A nanobody against the single-stranded DNA-binding protein of Rickettsia conorii

The target is the SSB domain of this protein: LNKVILIGNVGRDPEMRTTGEGKKIINLSLATTETWKDRITSERKERTEWHRVVIFSEGLVSVVERYVTKGSKLYIEGSLQTRKWNDNSGQEKYTTEVVLQNFNSQL

The starting binder is a nanobody (VHH) of 114 residues: QVQLVESGGGLVQAGGSLRLSCAASGSLSSYFFIGWYRQAPGKQRELVAAIILQVNIIYADSVKGRFTLSRDNAKNTVYLQMNSLKPEDTAVYYCNVLSSNEYWGQGTQVTVSS

The site combines a helix (Gly59, Leu60, Val63, Val64, Tyr67), strand residues (Ile7 and Ser72 to Ile76) and loop residues (Val68 and Phe103 to Gln106). At the outset, the binder's CDR1 lies against the helix and target Phe103, CDR2 spans the helix and the strand, and CDR3 reaches target Gly59 and Phe103. Numbering is sequential along each chain and follows no antibody scheme.

All structures and binding outcomes here are computed predictions rather than measurements. Each trial mutates the best design so far, called the template, and is compared with it.

The first trial is p.Ile52Glu/p.Ser100Leu, and the predicted verdict is greatly reduced binding. Binder Ile52 in CDR2 rests on target Val63 and Tyr67, while binder Ser100 only grazes target Phe103. The variant cannot be placed reliably on the target. The cost of burying a carboxylate against a nonpolar helix face is a plausible cause, though the two mutations are not separated.

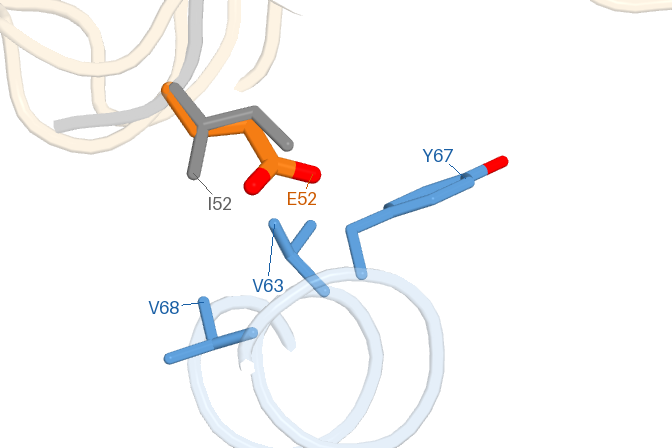
The p.Ile52Glu mutation is overlaid on the template pose, with the old side chain gray, the new one orange, and target Val63, Tyr67 and Val68 blue. Only one of the repeated predictions is pictured each time, with dashes for its possible hydrogen bonds; some don't hold up in repeat predictions, and the text doesn't count them.

There is reason to expect that p.Ser30Gly/p.Phe32Tyr/p.Leu53Ser makes binding much weaker. In the template, binder Ser30 meets target Phe103, and binder Phe32 covers target Gly59, Leu60 and Val63. Binder Leu53 sits against target Leu60 and Leu74 and forms a backbone hydrogen bond with target Tyr75. No dependable complex emerges for the variant. Serine may leave the leucine's hydrophobic space unfilled, but any of the three mutations could contribute.

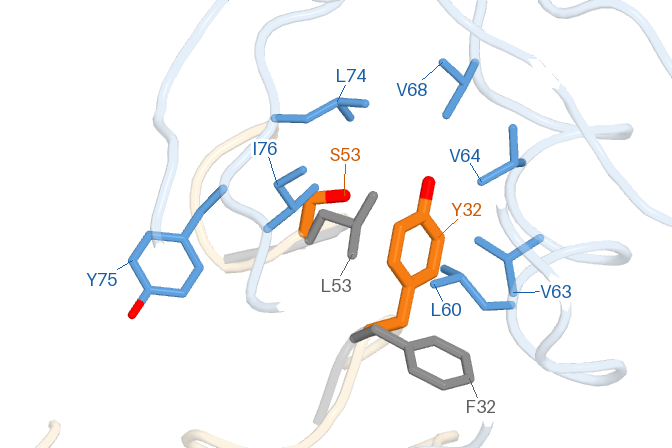
The p.Phe32Tyr/p.Leu53Ser mutations are overlaid on the template pose near target Leu60, Val63, Leu74 and Tyr75.

The predicted affinity of the p.Leu98Pro variant comes out behind that of the template. Binder Leu98 in CDR3 lies on target Gly59, and with proline the binding geometry becomes uncertain. Proline restricts the backbone and lacks an amide hydrogen, so it may distort the loop.

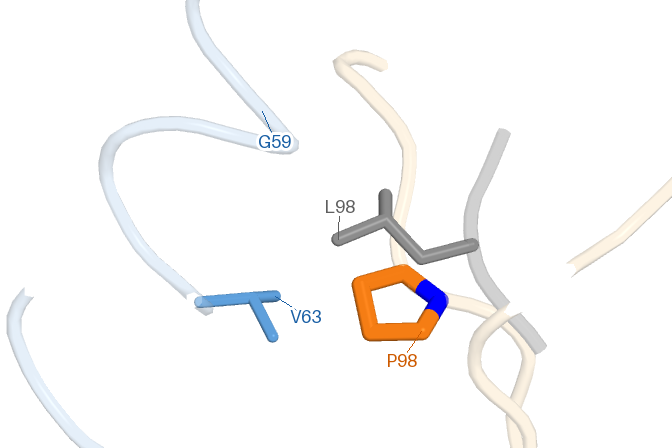
The p.Leu98Pro mutation is overlaid on the template pose beside target Gly59 and Val63.

The sequence containing p.Ser29Thr/p.Phe32Tyr/p.Val55Phe is predicted to bind more tightly. Binder residue 29, previously without a lasting contact, now brushes target Gln106. Binder Tyr32 keeps target Gly59 and Leu60 and exchanges Val63 for Phe103, while binder Phe55 keeps target Lys73 and Tyr75 and exchanges Leu74 for Ile7. Binder Asn56 gains a backbone hydrogen bond with target Lys73, and binder Ser99 draws back from target Phe103. The larger ring at position 55 may seat CDR2 better along the strand, although the gain belongs to the three mutations jointly. This variant becomes the template.

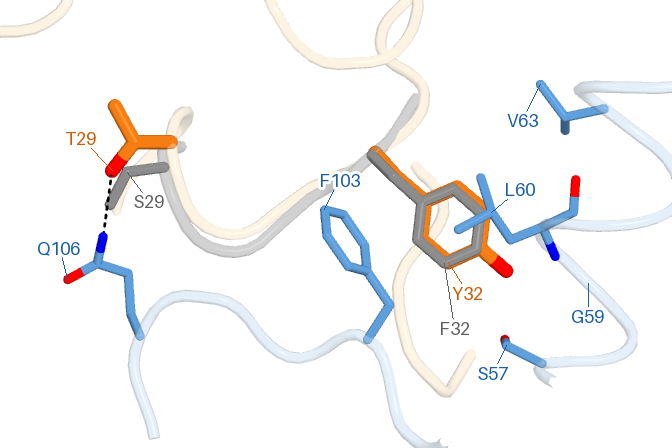
The p.Ser29Thr/p.Phe32Tyr mutations are shown with target Gly59, Leu60, Val63, Phe103 and Gln106.

For p.Ile34Leu/p.Phe55Ile, the computed verdict is a large loss of binding. Binder Ile34 has no lasting contact with the target, whereas binder Phe55 lies across target Ile7, Lys73 and Tyr75. The variant finds no convincing placement. A branched isoleucine may be a poor substitute for the flat ring, though position 34 could also act through the nanobody's fold.

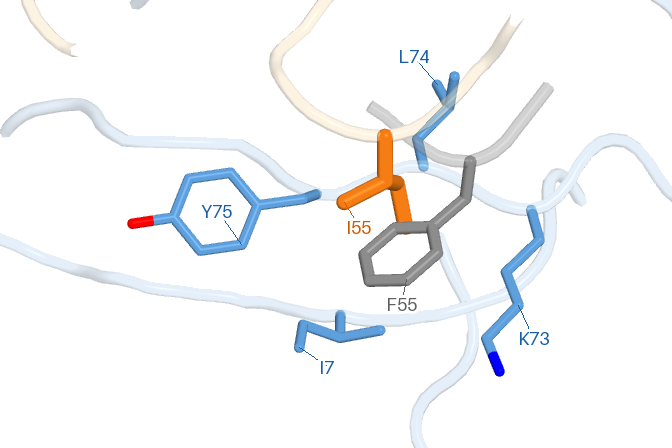
The p.Phe55Ile mutation is shown with target Ile7, Lys73, Leu74 and Tyr75.

The single mutation p.Tyr32Val is expected to make binding weaker. Binder Tyr32 reaches target Gly59, Leu60 and Phe103, and valine retains only Leu60. The smaller side chain appears unable to bridge the helix and the loop, so hydrophobicity alone seems insufficient here.

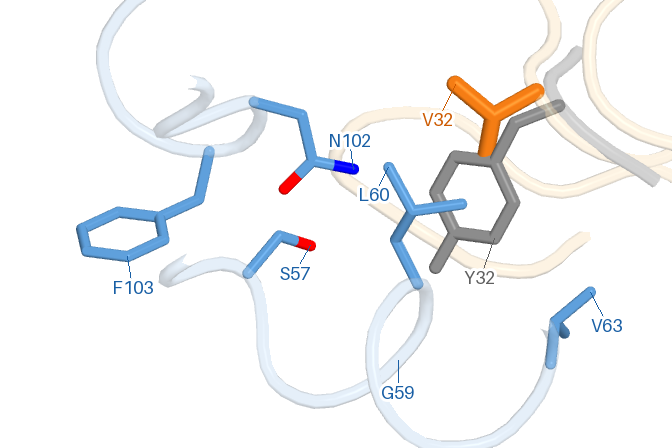
The p.Tyr32Val mutation is shown with target Gly59, Leu60, Val63 and Phe103.

Set against the template, p.Tyr32Arg/p.Leu98Ile/p.Ser100Asp falls behind in modelled affinity. Binder Arg32 hydrogen-bonds to the backbone of target Phe56 and Leu100 and lies along target Leu60 and Leu100, giving up Gly59 and Phe103. Binder Ile98 settles on target Gly59, while binder Asp100 loses the serine's faint contact with the target loop. The whole nanobody shifts. CDR2 picks up target Leu100 and Glu77, but binder Ile52 leaves target Tyr67, and binder Leu53 loses both target Leu74 and its backbone bond to Tyr75. The new contacts apparently do not repay the disturbance of CDR2.

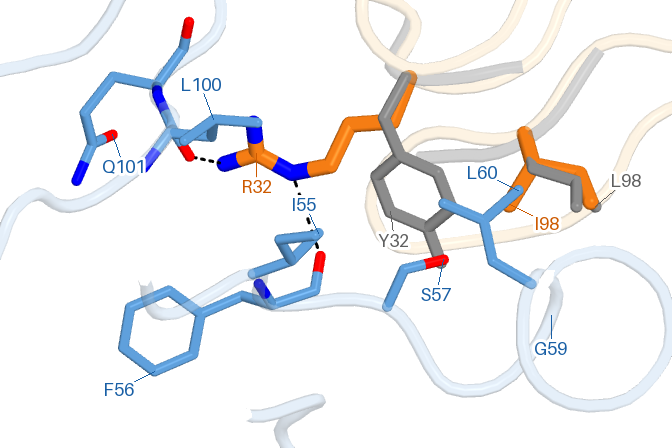
The p.Tyr32Arg/p.Leu98Ile mutations are shown near target Phe56, Gly59, Leu60 and Leu100, with the template overlaid on the new pose.

The sequence containing p.Ser99Glu is predicted to bind more loosely. Binder Ser99 only skims target Phe103, and glutamate finds no steady partner. So small a change in contacts does not explain the loss.

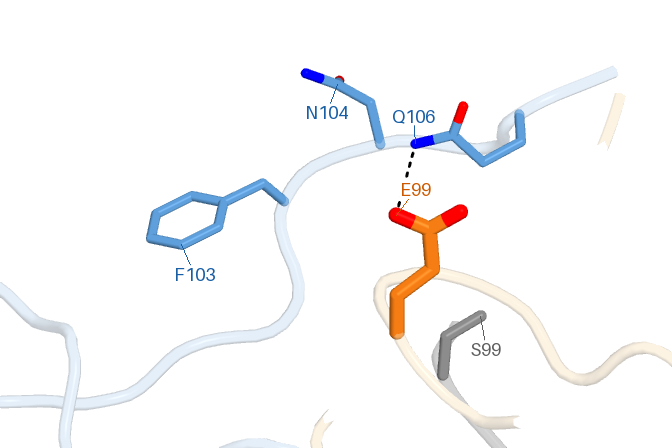
The p.Ser99Glu mutation is shown with target Phe103, Asn104 and Gln106.

The modelled verdict on p.Thr29Gln/p.Tyr32Met is reduced binding. Binder residue 29 trades a marginal contact with target Gln106 for one with Tyr75. Binder Met32 touches target Leu60 and Leu100 but no longer Gly59 or Phe103. The nanobody moves, bringing its Phe55 onto target Leu74 and its Leu98 onto target Leu60. As with valine and arginine, the bridge from position 32 to target Phe103 is gone, which may outweigh these additions.

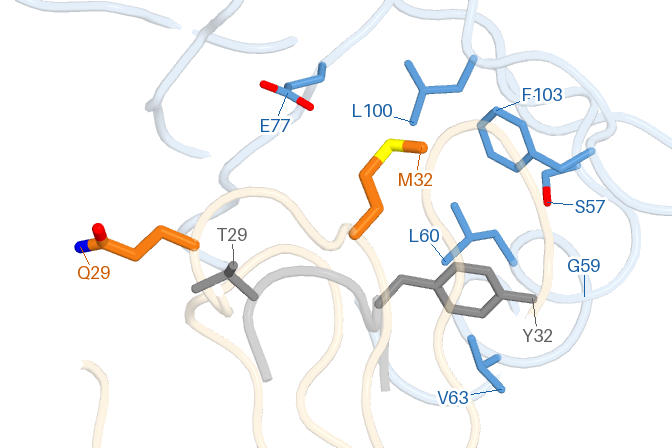
The p.Thr29Gln/p.Tyr32Met mutations are shown with target Gly59, Leu60, Leu100 and Phe103.

There is reason to expect that p.Ser30Leu makes binding stronger. In the template, binder Ser30 has no persistent contact, whereas leucine reaches target Asn104 and Leu107. The longer nonpolar side chain probably buries additional surface at the rim of the site. The mutation joins the template.

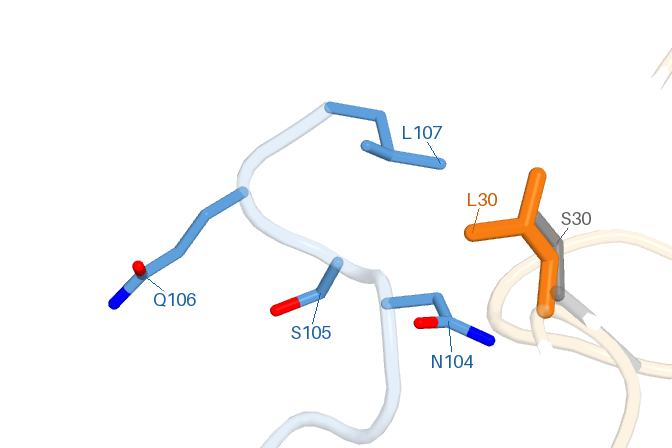
The p.Ser30Leu mutation is shown with target Asn104, Ser105, Gln106 and Leu107.

The computed affinity of p.Leu30Ser/p.Tyr32Ile/p.Phe55Val comes out far behind. Two of these mutations restore starting residues, removing the leucine beside the target loop and the ring on the strand. The other removes binder Tyr32, which in this template contacts target Gly59, Leu60, Val63 and Phe103 and hydrogen-bonds to the backbone of Leu60. No reliable pose remains, plausibly because three points of support shrink at once.

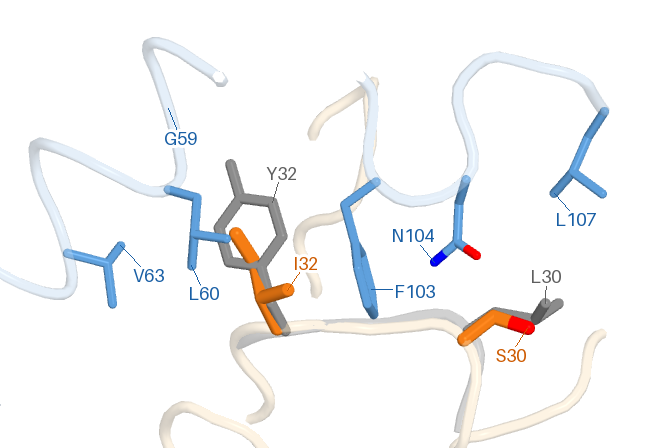
The p.Leu30Ser/p.Tyr32Ile mutations are overlaid on the template pose near target Leu60, Phe103, Asn104 and Leu107.

The sequence containing p.Ile58Val/p.Leu98Arg is modelled as binding more tightly. Binder Val58 rests on target Tyr67 as isoleucine does, and binder Arg98, like leucine, only grazes target Val63. Binder Leu30 loses its contact with target Leu107. The contacts do not account for the gain, and neither mutation can be credited alone. Both pass into the template.

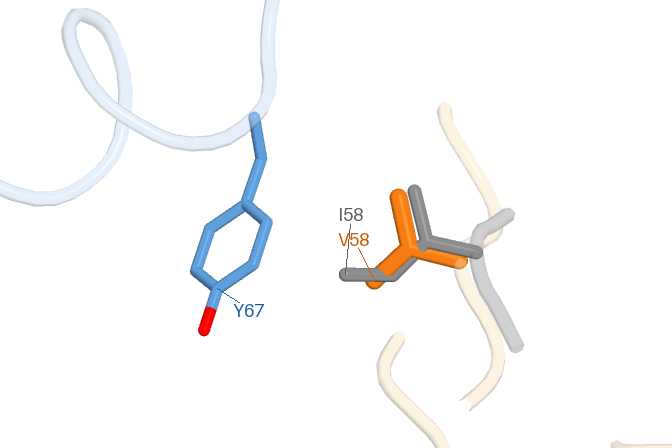
The p.Ile58Val mutation is shown with target Tyr67.

The predicted verdict on p.Phe33Leu/p.Ile34Leu/p.Asn56Val is essentially unchanged binding. Binder residue 33 eases away from target Val63, and binder residue 34 stays out of the interface. Binder Asn56 hydrogen-bonds to the backbone of target Tyr67 and Lys73, whereas valine makes only glancing contacts there. A new backbone hydrogen bond from binder Leu30 to target Asn104 may offer some compensation. The template is kept. The tolerance of Leu34 here points toward p.Phe55Ile as the likelier cause of the loss when those two are paired.

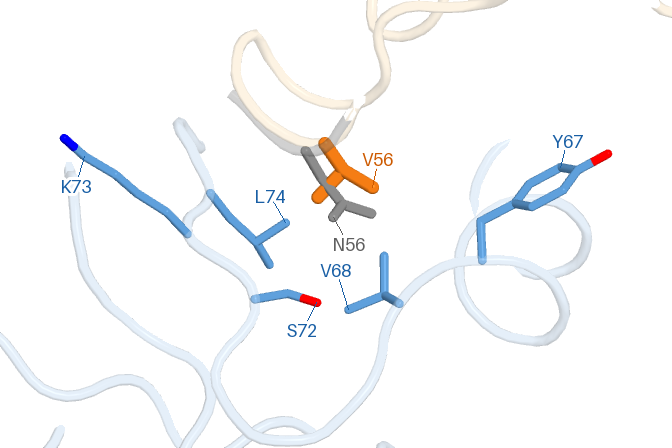
The p.Asn56Val mutation is shown with target Tyr67, Ser72, Lys73 and Leu74.

The mutation p.Ser99Tyr is expected to make binding neither appreciably stronger nor weaker. Tyrosine turns the serine's light touch on target Phe103 into close packing, but binder Tyr32 loses its hydrogen bond to target Leu60. The two effects may cancel, and the template keeps Ser99.

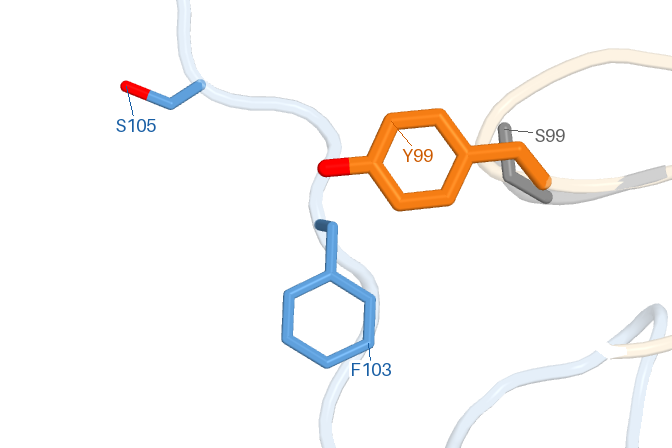
The p.Ser99Tyr mutation is shown with target Phe103 and Ser105.

In predicted affinity, p.Phe33Leu alone comes out about even with the template. Leucine lies on target Val63 as phenylalanine does, although binder Tyr32 slips off that residue. An aromatic ring seems unnecessary at position 33, but the mutation brings no advantage and is not retained.

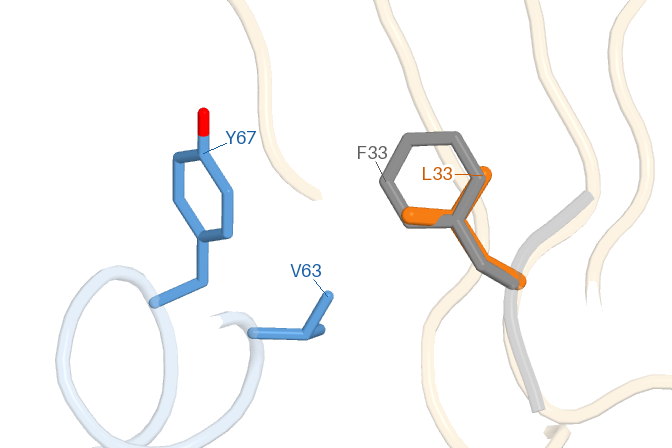
The p.Phe33Leu mutation is shown with target Val63 and Tyr67.

The sequence containing p.Leu53Lys is predicted to bind far more loosely. Binder Leu53 nestles among target Leu60, Leu74 and Phe103 while its backbone pairs with target Tyr75. With lysine, the complex cannot be modelled with confidence, probably because a charge is costly in this hydrophobic pocket. This single mutation shows the sensitivity of position 53 and fits the earlier loss in the variant carrying serine there.

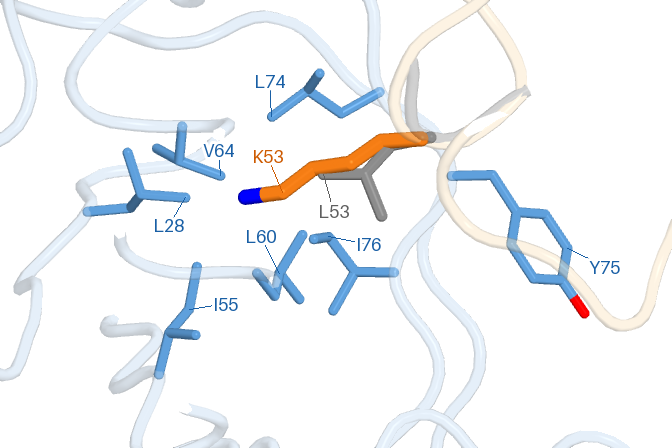
The p.Leu53Lys mutation is overlaid on the template pose among target Leu60, Val64, Leu74, Tyr75 and Ile76.

The computed verdict on p.Tyr32Gln/p.Phe55Thr is sharply reduced binding. Smaller polar side chains replace both the ring that joins the target helix to Phe103 and the ring that covers target Ile7, Lys73 and Tyr75. The variant has no well-defined position on the target. Lost aromatic packing is the likely reason, though the share of each mutation is unknown.

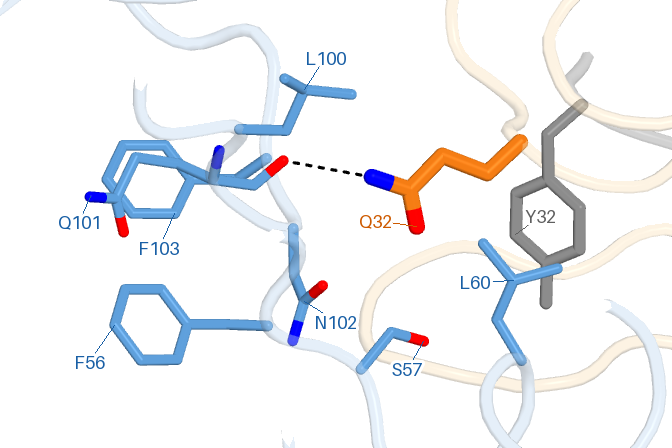
The p.Tyr32Gln mutation is shown with target Phe56, Leu60, Leu100 and Phe103.

There is reason to expect that p.Phe33Leu/p.Asn56Val leaves binding much as it is. Binder Leu33 only brushes target Val63, binder Tyr32 loses that contact, and binder Val56 again lacks the asparagine's hydrogen bonds. This time binder Leu30 gains no compensating bond, which suggests that the bonds at position 56 add little net stability, perhaps because water can satisfy the same groups. The template stands.

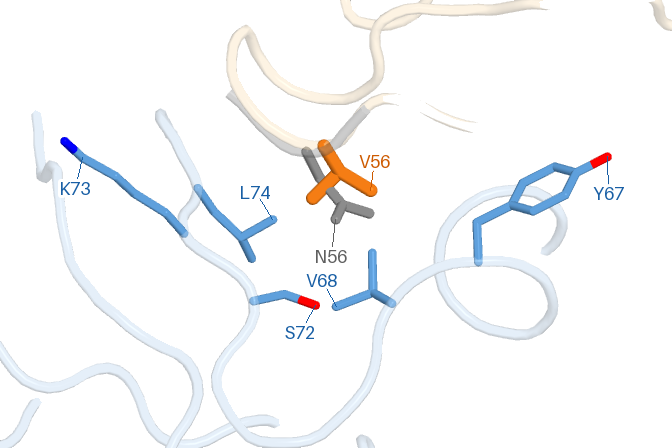
The p.Asn56Val mutation is shown beside target Tyr67, Val68, Ser72, Lys73 and Leu74.

The modelled affinity of p.Tyr31Phe/p.Phe33Leu comes out roughly level with the template. Without its hydroxyl, binder residue 31 loses contact with target Ser105. Binder Leu33 holds target Val63, and binder Leu30 regains target Leu107. These look like minor exchanges at the rim, and neither mutation is adopted.

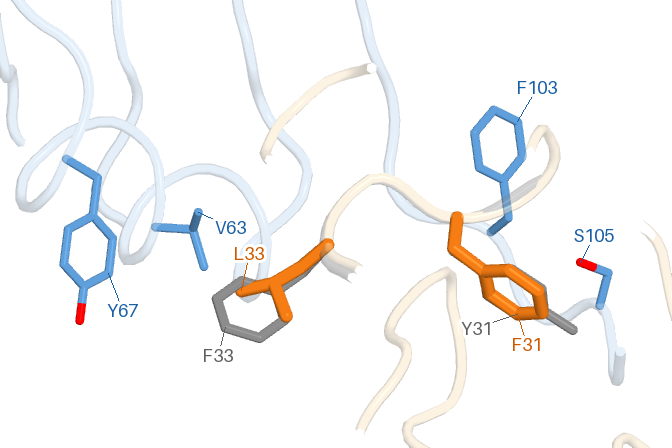
The p.Tyr31Phe/p.Phe33Leu mutations are shown with target Val63, Tyr67, Phe103 and Ser105.

The best design overall carries p.Ser29Thr/p.Ser30Leu/p.Phe32Tyr/p.Val55Phe/p.Ile58Val/p.Leu98Arg. It is predicted to bind far better than the starting nanobody, and its interface is modelled with confidence.

Its sequence is: QVQLVESGGGLVQAGGSLRLSCAASGSLTLYYFIGWYRQAPGKQRELVAAIILQFNIVYADSVKGRFTLSRDNAKNTVYLQMNSLKPEDTAVYYCNVRSSNEYWGQGTQVTVSS

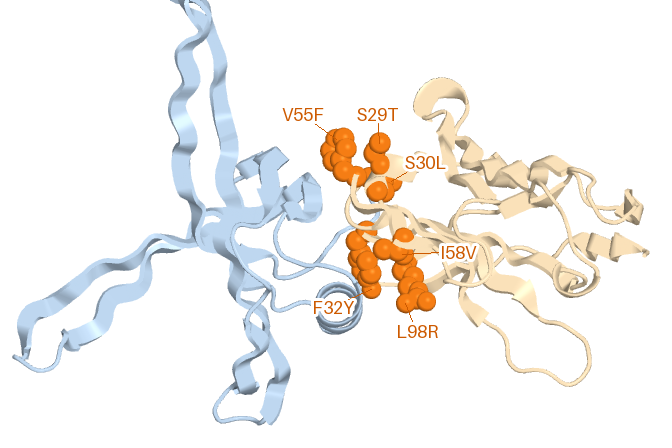
The final complex is shown with the target pale blue, the binder pale orange, and the side chains that differ from the start as orange spheres.

The predictions favor a binder that covers the hydrophobic surface between the target's helix and strand while pairing with the strand's backbone. In CDR2, this means leucine at position 53, against target Leu60, Leu74 and Phe103 and backbone-bonded to Tyr75. On the evidence of combined mutations, it also means a nonpolar residue at 52, on target Val63 and Tyr67, and an aromatic ring at 55, over target Ile7, Lys73 and Tyr75. In CDR1, the predictions favor tyrosine at 32 to span the helix and target Phe103, and leucine at 30 to reach the loop around target Asn104 and Ser105. Binder Val58 and Arg98 are favored as a pair, for reasons the contacts leave open.

Binder positions 31, 33, 34 and 56 tolerate the replacements tried, and position 99 accepts tyrosine. The predictions argue against a charge at 53 and probably at 52, proline at 98, glutamate at 99, and nonaromatic replacements for the rings at 32 and 55.